Engineer: The target is an archaeal phosphopantetheine adenylyltransferase: MARVAVGGTFDPIHDGHLALLRRAFELSGDGEVVIGLTSDEMARSSRTRSVRNYEVREKNLRAVIKKCFGIDDVHITKITDQCGPSIYECFDFIVVSPETLPMAEKINRLRAKKNLPPLQISEIEYQMAQDKVRISSTRVSEGKIDRHGRVLVG

The starting binder is a nanobody: QVQLVESGGGLVQPGGSLRLSCAASGFTFSDYLMIWVRQAPGKGPEWIAYIYVDGPTIRDDSTKGRFTISRDNAKNTLYLQMTSLKPEDTALYYCARGSRTTGGIDYRGPGTQVTVSS

Predicted complex (target, then binder):
């Protein structure tokens, strides 16, 4: 039973995100997964492509989690900066991709400054599309692959 | 009552293949995430493959592509196709149902033994 953090922008949602969530649920067991969903400002500050607003991203994330995992109600909280509540809360794990690993390491440096124990970092590998290139939100948004990594024709 | 019953295990030589089946009853099978878990002697349980409620997408990186999970919602059956088996794959393999509230496992079967040995 563990309390597990996972964060991201989740737009568009794809199987790489589902792998993160799956790992988080696996680690938590009967405990709790808390999903940090980036504010619009935070999401746009790190990307060149457009992203949908927070309310749409949250609705879509809840729908996909229900459709894929069957979970009716999941804990989603807005994260607005790198020093959000997850830095101060009692979490056991944070689940990351290679892309988000540096953020988790930064979170642990900030926790050390506050004399808090580090989060245990669980890193998953990138999920590969049908064409053997990693699944990414950009490729899904451009219509090159679907959310499952299937190559789209046309 | 929820029941999950595995079959298809046994003794197999290295490099061989097995197909495991899990017959589900007592619940609406198509509404649940389903998982194959293995437990080797002296080790903790490992989620080796899972399949989403909507069924079409599976990623299993723990076996590096050697195992393929599938489901047949019309037959209430979960499958695990195992190939290129190695001695370290020796374990009890069981299917499990993902909780709709926590996302963890809420029911498991008794398992089927897979033994990979010369």
């Amino acid at each position: 039973m563990a309390r597990v953090a996972v964060g991201g922008t989740f737009d568009p949602i794809h199987d790489g995100h589902l792998a993160l969530l799956r790992r988080a649920f696996e680690l938590s067991g009967d405990g709790e997964v808390v999903i940090g969903l980036t504010s619009d400002e935070m999401a746009r500050s790190s990307r060149t492509r457009s992203v949908r607003n927070y309310e749409v991203r949250e609705k879509n994330l809840r729908a996909v989690i229900k459709k894929c995992f069957g979970i009716d109600d999941v804990h989603i909280t807005k994260i607005t900066d790198q020093c959000g509540p997850s830095i101060y809360e009692c979490f056991d794990f944070i689940v990351v991709s290679p892309e988000t690993l540096p953020m988790a390491e930064k979170i642990n440096r900030l926790r050390a400054k506050k004399n808090l124990p580090p989060l245990q970092i669980s890193e998953i590998e990138y999920q590969m599309a049908q064409d053997k290139v990693r699944i990414s939100s950009t490729r899904v948004s451009e219509g090159k692959i679907d959310r499952h990594g299937r190559v789209l024709v046309g | 009552q929820v029941q999950l019953v595995e079959s298809g295990g046994g003794l197999v030589q290295p490099g061989g293949s097995l197909r495991l089946s899990c017959a589900a009853s007592g619940f609406t099978f198509s509404d649940y995430l389903m998982i194959w878990v293995r437990q080797a002697p002296g080790k903790g349980p490992e989620w080796i493959a899972y399949i989403y409620v909507d069924g079409p997408t599976i990623r299993d990186d723990s076996t590096k592509g050697r195992f393929t999970i599938s489901r047949d919602n019309a037959k209430n059956t979960l499958y695990l196709q195992m190939t290129s088996l190695k001695p370290e794959d020796t374990a009890l393999y069981y299917c499990a149902r993902g909780s709709r509230t926590t996302g963890g496992i809420d029911y498991r079967g008794p398992g089927t033994q897979v033994t990979v040995s010369s």

Where do they meet?

Analyst: The site spans the target's helical residues Leu18, Ala19, Arg22 and Glu26, a second helical stretch from Lys66 to Phe69, and neighbouring loops. The nanobody reaches it with all three CDRs and some framework. Numbering runs sequentially along each chain, not by an antibody scheme. All structures and binding outcomes here are computed, not measured.

Engineer: What does V53W in the binder's CDR2 do?

Analyst: It ranks far worse than the start. Val53 rests against the target's Cys68 and Phe69, with a hydrogen bond between its backbone and that of Cys68. The candidate has no reliable pose; tryptophan may be too bulky where the backbones come so close.

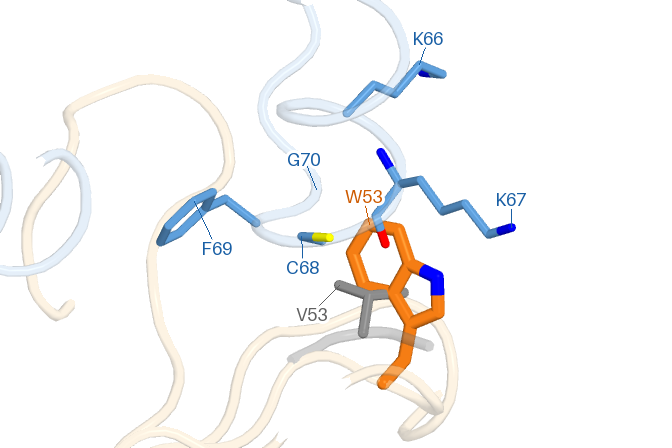
V53W laid onto the earlier pose near target Lys66 to Gly70, with the old side chain gray, the new one orange and target residues blue. Only one of the repeated predictions is pictured each time, with dashes for its possible hydrogen bonds; some don't hold up in repeat predictions, and the text doesn't count them.

Engineer: And Y52I with R59G, both in CDR2?

Analyst: The pair ranks lower than the start. Tyr52 lies against the target's Leu18, Cys68 and Phe69, while Arg59 only brushes its Gln127 and Met128. The new contacts are uncertain. Losing a ring from that hydrophobic patch could matter, but so could the flexibility glycine adds.

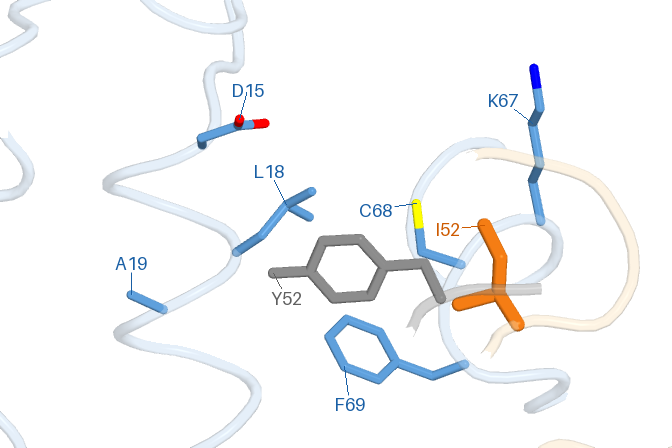
Y52I beside target Leu18, Cys68 and Phe69.

Engineer: What about R100N and T102L in CDR3?

Analyst: Predicted binding is greatly reduced. Arg100 makes a salt bridge and a backbone hydrogen bond with the target's Asp72, whereas Thr102 merely grazes the target around Asp30. No dependable pose emerges. Neutral asparagine cannot keep the salt bridge, a plausible cost, though leucine may contribute.

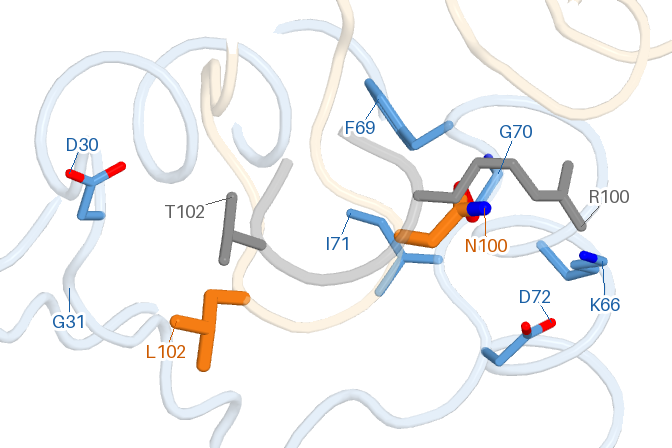
R100N and T102L near target Asp30, Gly70 and Asp72.

Engineer: How does Y52F fare?

Analyst: It ranks better and becomes the best design so far. Phe52 keeps tyrosine's contacts with the target's Leu18, Cys68 and Phe69, and the binder's Ile58 now settles against target Leu18 and Ala19. Removing the hydroxyl while keeping the ring probably suits this nonpolar surface.

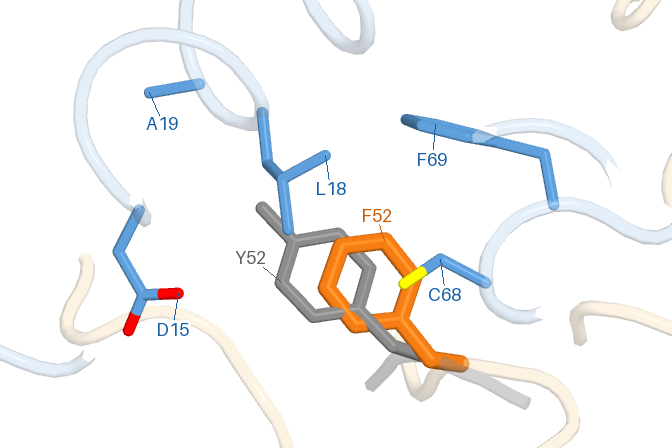
Y52F among target Leu18, Ala19, Cys68 and Phe69.

Engineer: From there, what do F52V and I58N do?

Analyst: The candidate comes out far behind in the prediction. Both CDR2 residues touch the target's Leu18, with Phe52 also reaching Cys68 and Phe69, and Ile58 reaching Ala19 and Gln127. Their replacements cannot be placed reliably. A smaller valine and a polar asparagine would presumably cover this patch poorly, but their effects are not separated.

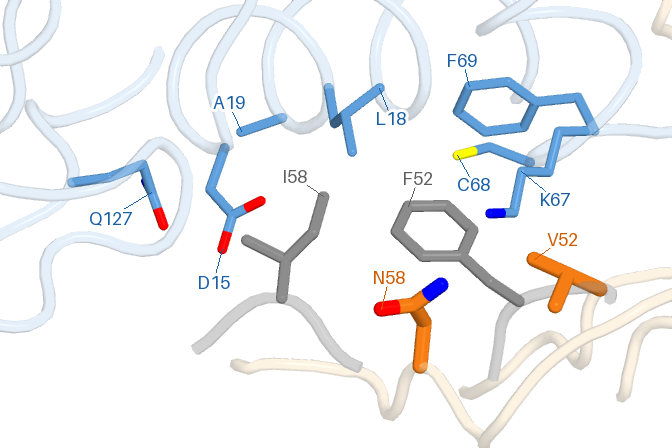
F52V and I58N with target Leu18, Ala19, Phe69 and Gln127.

Engineer: And P56S in CDR2 of the Phe52 design?

Analyst: It ranks much lower. Pro56 has no stable contact with the target, and the candidate has no clear pose, so contacts do not explain the result.

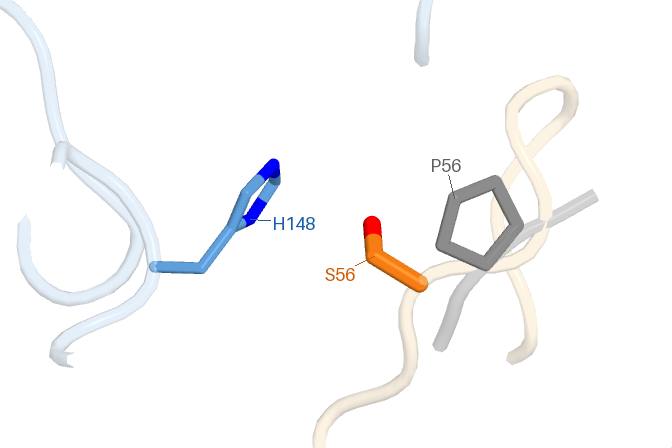
P56S near target His148.

Engineer: What happens with G103K in CDR3?

Analyst: This is expected to be a far weaker binder than the Phe52 design. Gly103 just skims the target's Phe25 and Ile71. Lysine's placement is uncertain, but a long, charged side chain may fit badly beside those nonpolar residues, or the loop may need glycine's backbone freedom.

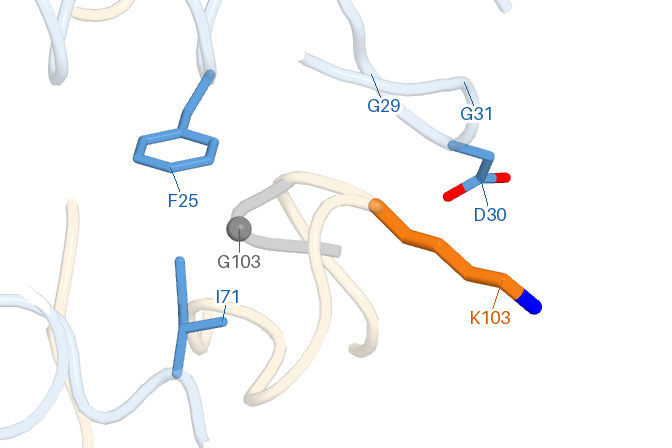
G103K laid onto the earlier pose near target Phe25, Asp30 and Ile71.

Engineer: What about L33M in CDR1 together with P56S?

Analyst: Predicted binding is greatly improved, and both replacements join Phe52 in the best design so far. Met33 leans on the target's Phe69, as leucine does, and Ser56 lightly touches its His148. Binder Val53 loses contact with target Phe69, and binder Arg100 loses its backbone hydrogen bond to target Asp72.

Since P56S alone ranks far worse, Met33 makes the difference, at least alongside serine. Its flexible, unbranched chain may fit Phe69 better, though the contacts do not account for so large a gain.

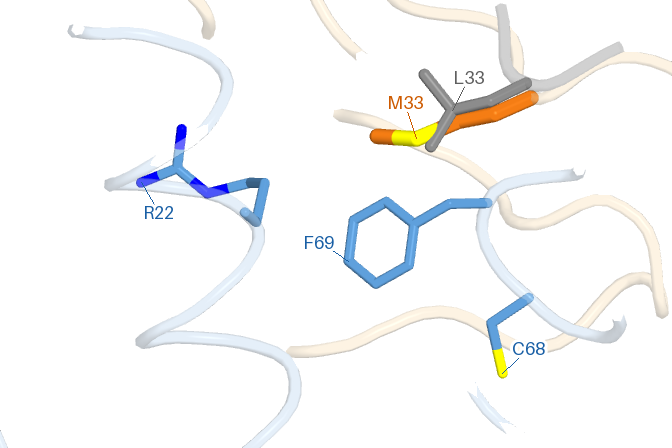
L33M beside target Arg22, Cys68 and Phe69.

Engineer: On that design, how do S56P and I58N compare?

Analyst: They rank far worse. Ile58 sits against the target's Asp15, Leu18 and Ala19, and Ser56 brushes its His148; neither replacement holds a steady contact. Binder Arg100 regains its backbone bond to target Asp72, evidently without compensating. Lost hydrophobic packing at position 58 is a likely cause, although proline may share in it.

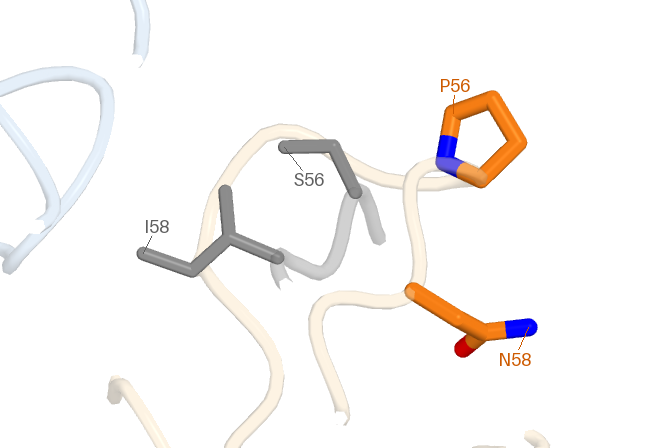
I58N and S56P, with the old binder laid onto the new pose.

Engineer: What does V53Q give?

Analyst: A candidate that ranks far lower than the best design so far. Val53 touches the target's Cys68 and hydrogen-bonds to its backbone, while glutamine yields no trustworthy pose. A longer, polar side chain may disturb that close pairing.

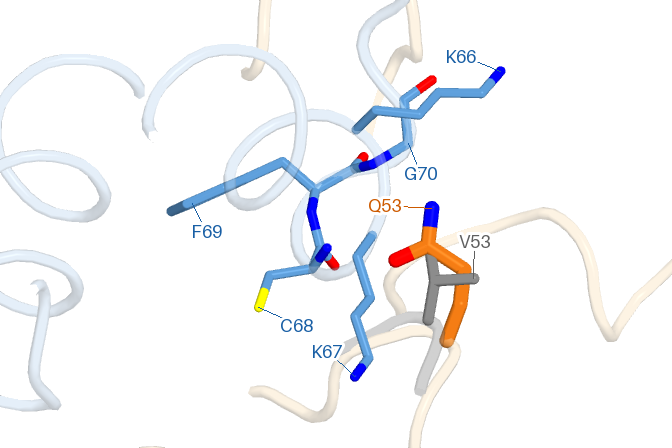
V53Q laid onto the earlier pose near target Lys67, Cys68 and Phe69.

Engineer: And T57Y in CDR2 with S99Y in CDR3?

Analyst: Predicted binding is sharply reduced. Thr57 and Ser99 make only glancing contact, with the target's Asp15 and Ile71 respectively. The tyrosines have no settled placement. There may be too little room for a large ring at one or both positions.

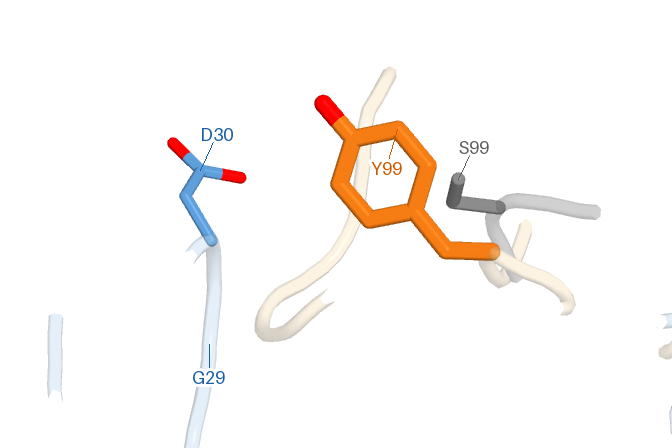
S99Y laid onto the earlier pose near target Gly29 and Asp30.

Engineer: How about V53R with G55V?

Analyst: That combination falls far behind in the prediction, with no convincing pose. Arginine puts length and charge where Val53 meets the target's Cys68. Gly55 has no lasting target contact, but valine there could strain the CDR2 loop. Either replacement might be responsible.

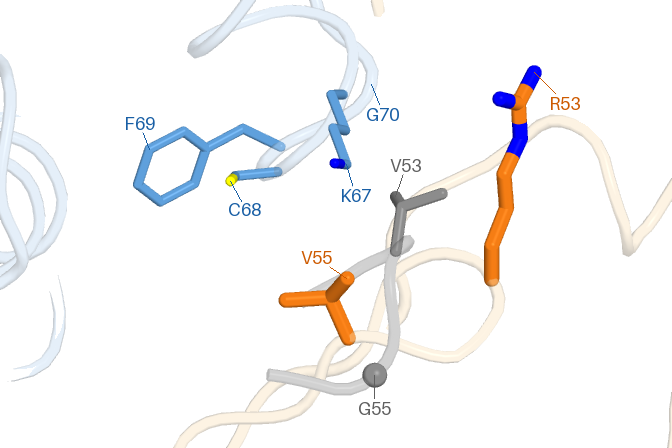
V53R and G55V beside target Lys67 to Gly70.

Engineer: And V53D?

Analyst: It is expected to be a much weaker binder. Valine's contact with target Cys68 gives way to an uncertain pose. Aspartate is close to valine in size, so bulk alone seems insufficient as an explanation. Together with tryptophan, glutamine and arginine, it suggests that this position favors a side chain both compact and nonpolar.

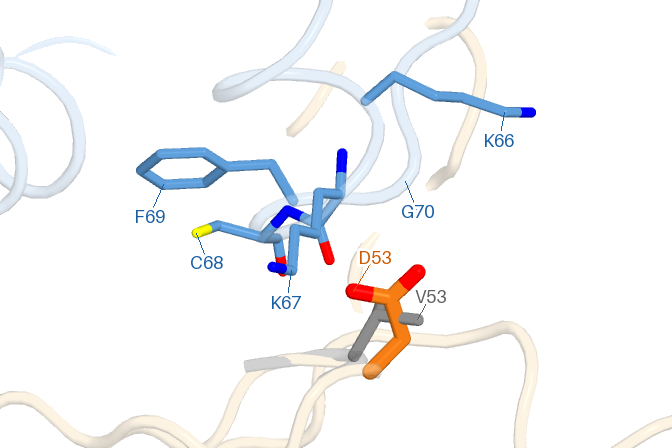
V53D laid onto the earlier pose near target Lys66 to Gly70.

Engineer: What do Y50F and R59A in CDR2 do?

Analyst: They rank much worse. Tyr50 lies against the target's Arg22 and hydrogen-bonds to it, and in the best design so far Arg59 has a backbone hydrogen bond to target Gln127. The new contacts are unresolved. Phenylalanine lacks tyrosine's hydroxyl, which may matter, but its effect cannot be separated from alanine's.

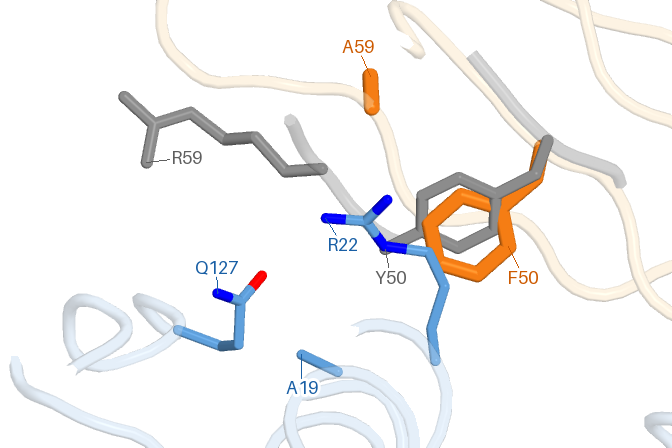
Y50F and R59A with target Ala19, Arg22 and Gln127.

Engineer: What about R59S by itself?

Analyst: It ranks far lower and gives no reliable pose. Serine could in principle keep a backbone bond to target Gln127, so that contact does not readily explain the drop. Arginine's side chain may support the local structure, which would also fit the candidates carrying glycine or alanine here.

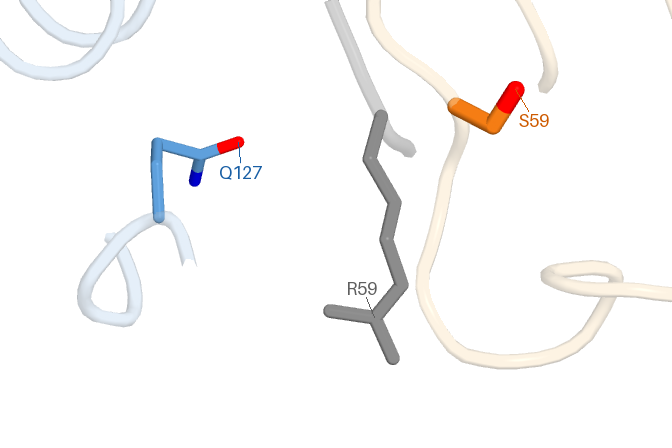
R59S near target Gln127.

Engineer: Which design ranks highest overall?

Analyst: The one carrying L33M, Y52F and P56S, which ranks far better than the start and has a confidently predicted interface. Its sequence is: QVQLVESGGGLVQPGGSLRLSCAASGFTFSDYMMIWVRQAPGKGPEWIAYIFVDGSTIRDDSTKGRFTISRDNAKNTLYLQMTSLKPEDTALYYCARGSRTTGGIDYRGPGTQVTVSS

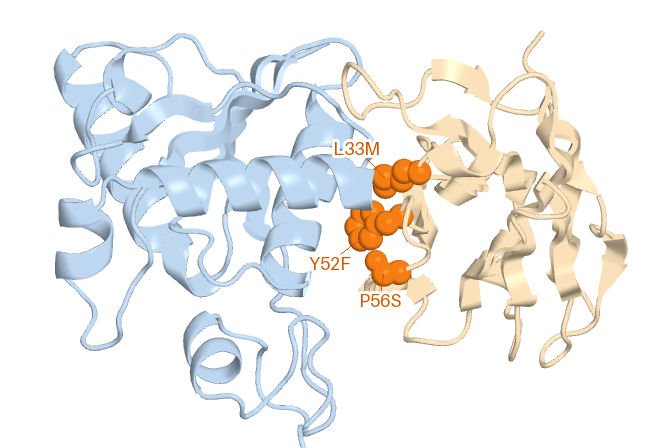
The whole final complex, with the target pale blue, the binder pale orange and the side chains changed by L33M, Y52F and P56S as orange spheres.

Engineer: So what does this target want from a binder?

Analyst: The predictions favor close nonpolar cover of the target's Leu18, Ala19, Cys68 and Phe69. On the binder, that means flexible methionine at 33, paired here with Ser56, a phenyl ring at 52, compact valine at 53 and probably hydrophobic isoleucine at 58. Binder Val53 and Asp54 also pair their backbones with target Cys68 and Lys67.

Around that core, the favored design keeps Arg59, sets Trp47 and Tyr50 against target Arg22, and bridges Arg100 to target Asp72, although of these only position 59 is varied alone. The predictions argue against bulk, polarity or charge at 53 and lysine at 103. Less directly, from paired replacements, they disfavor smaller aliphatic residues at 52, asparagine at 58, and tyrosines at 57 and 99 together.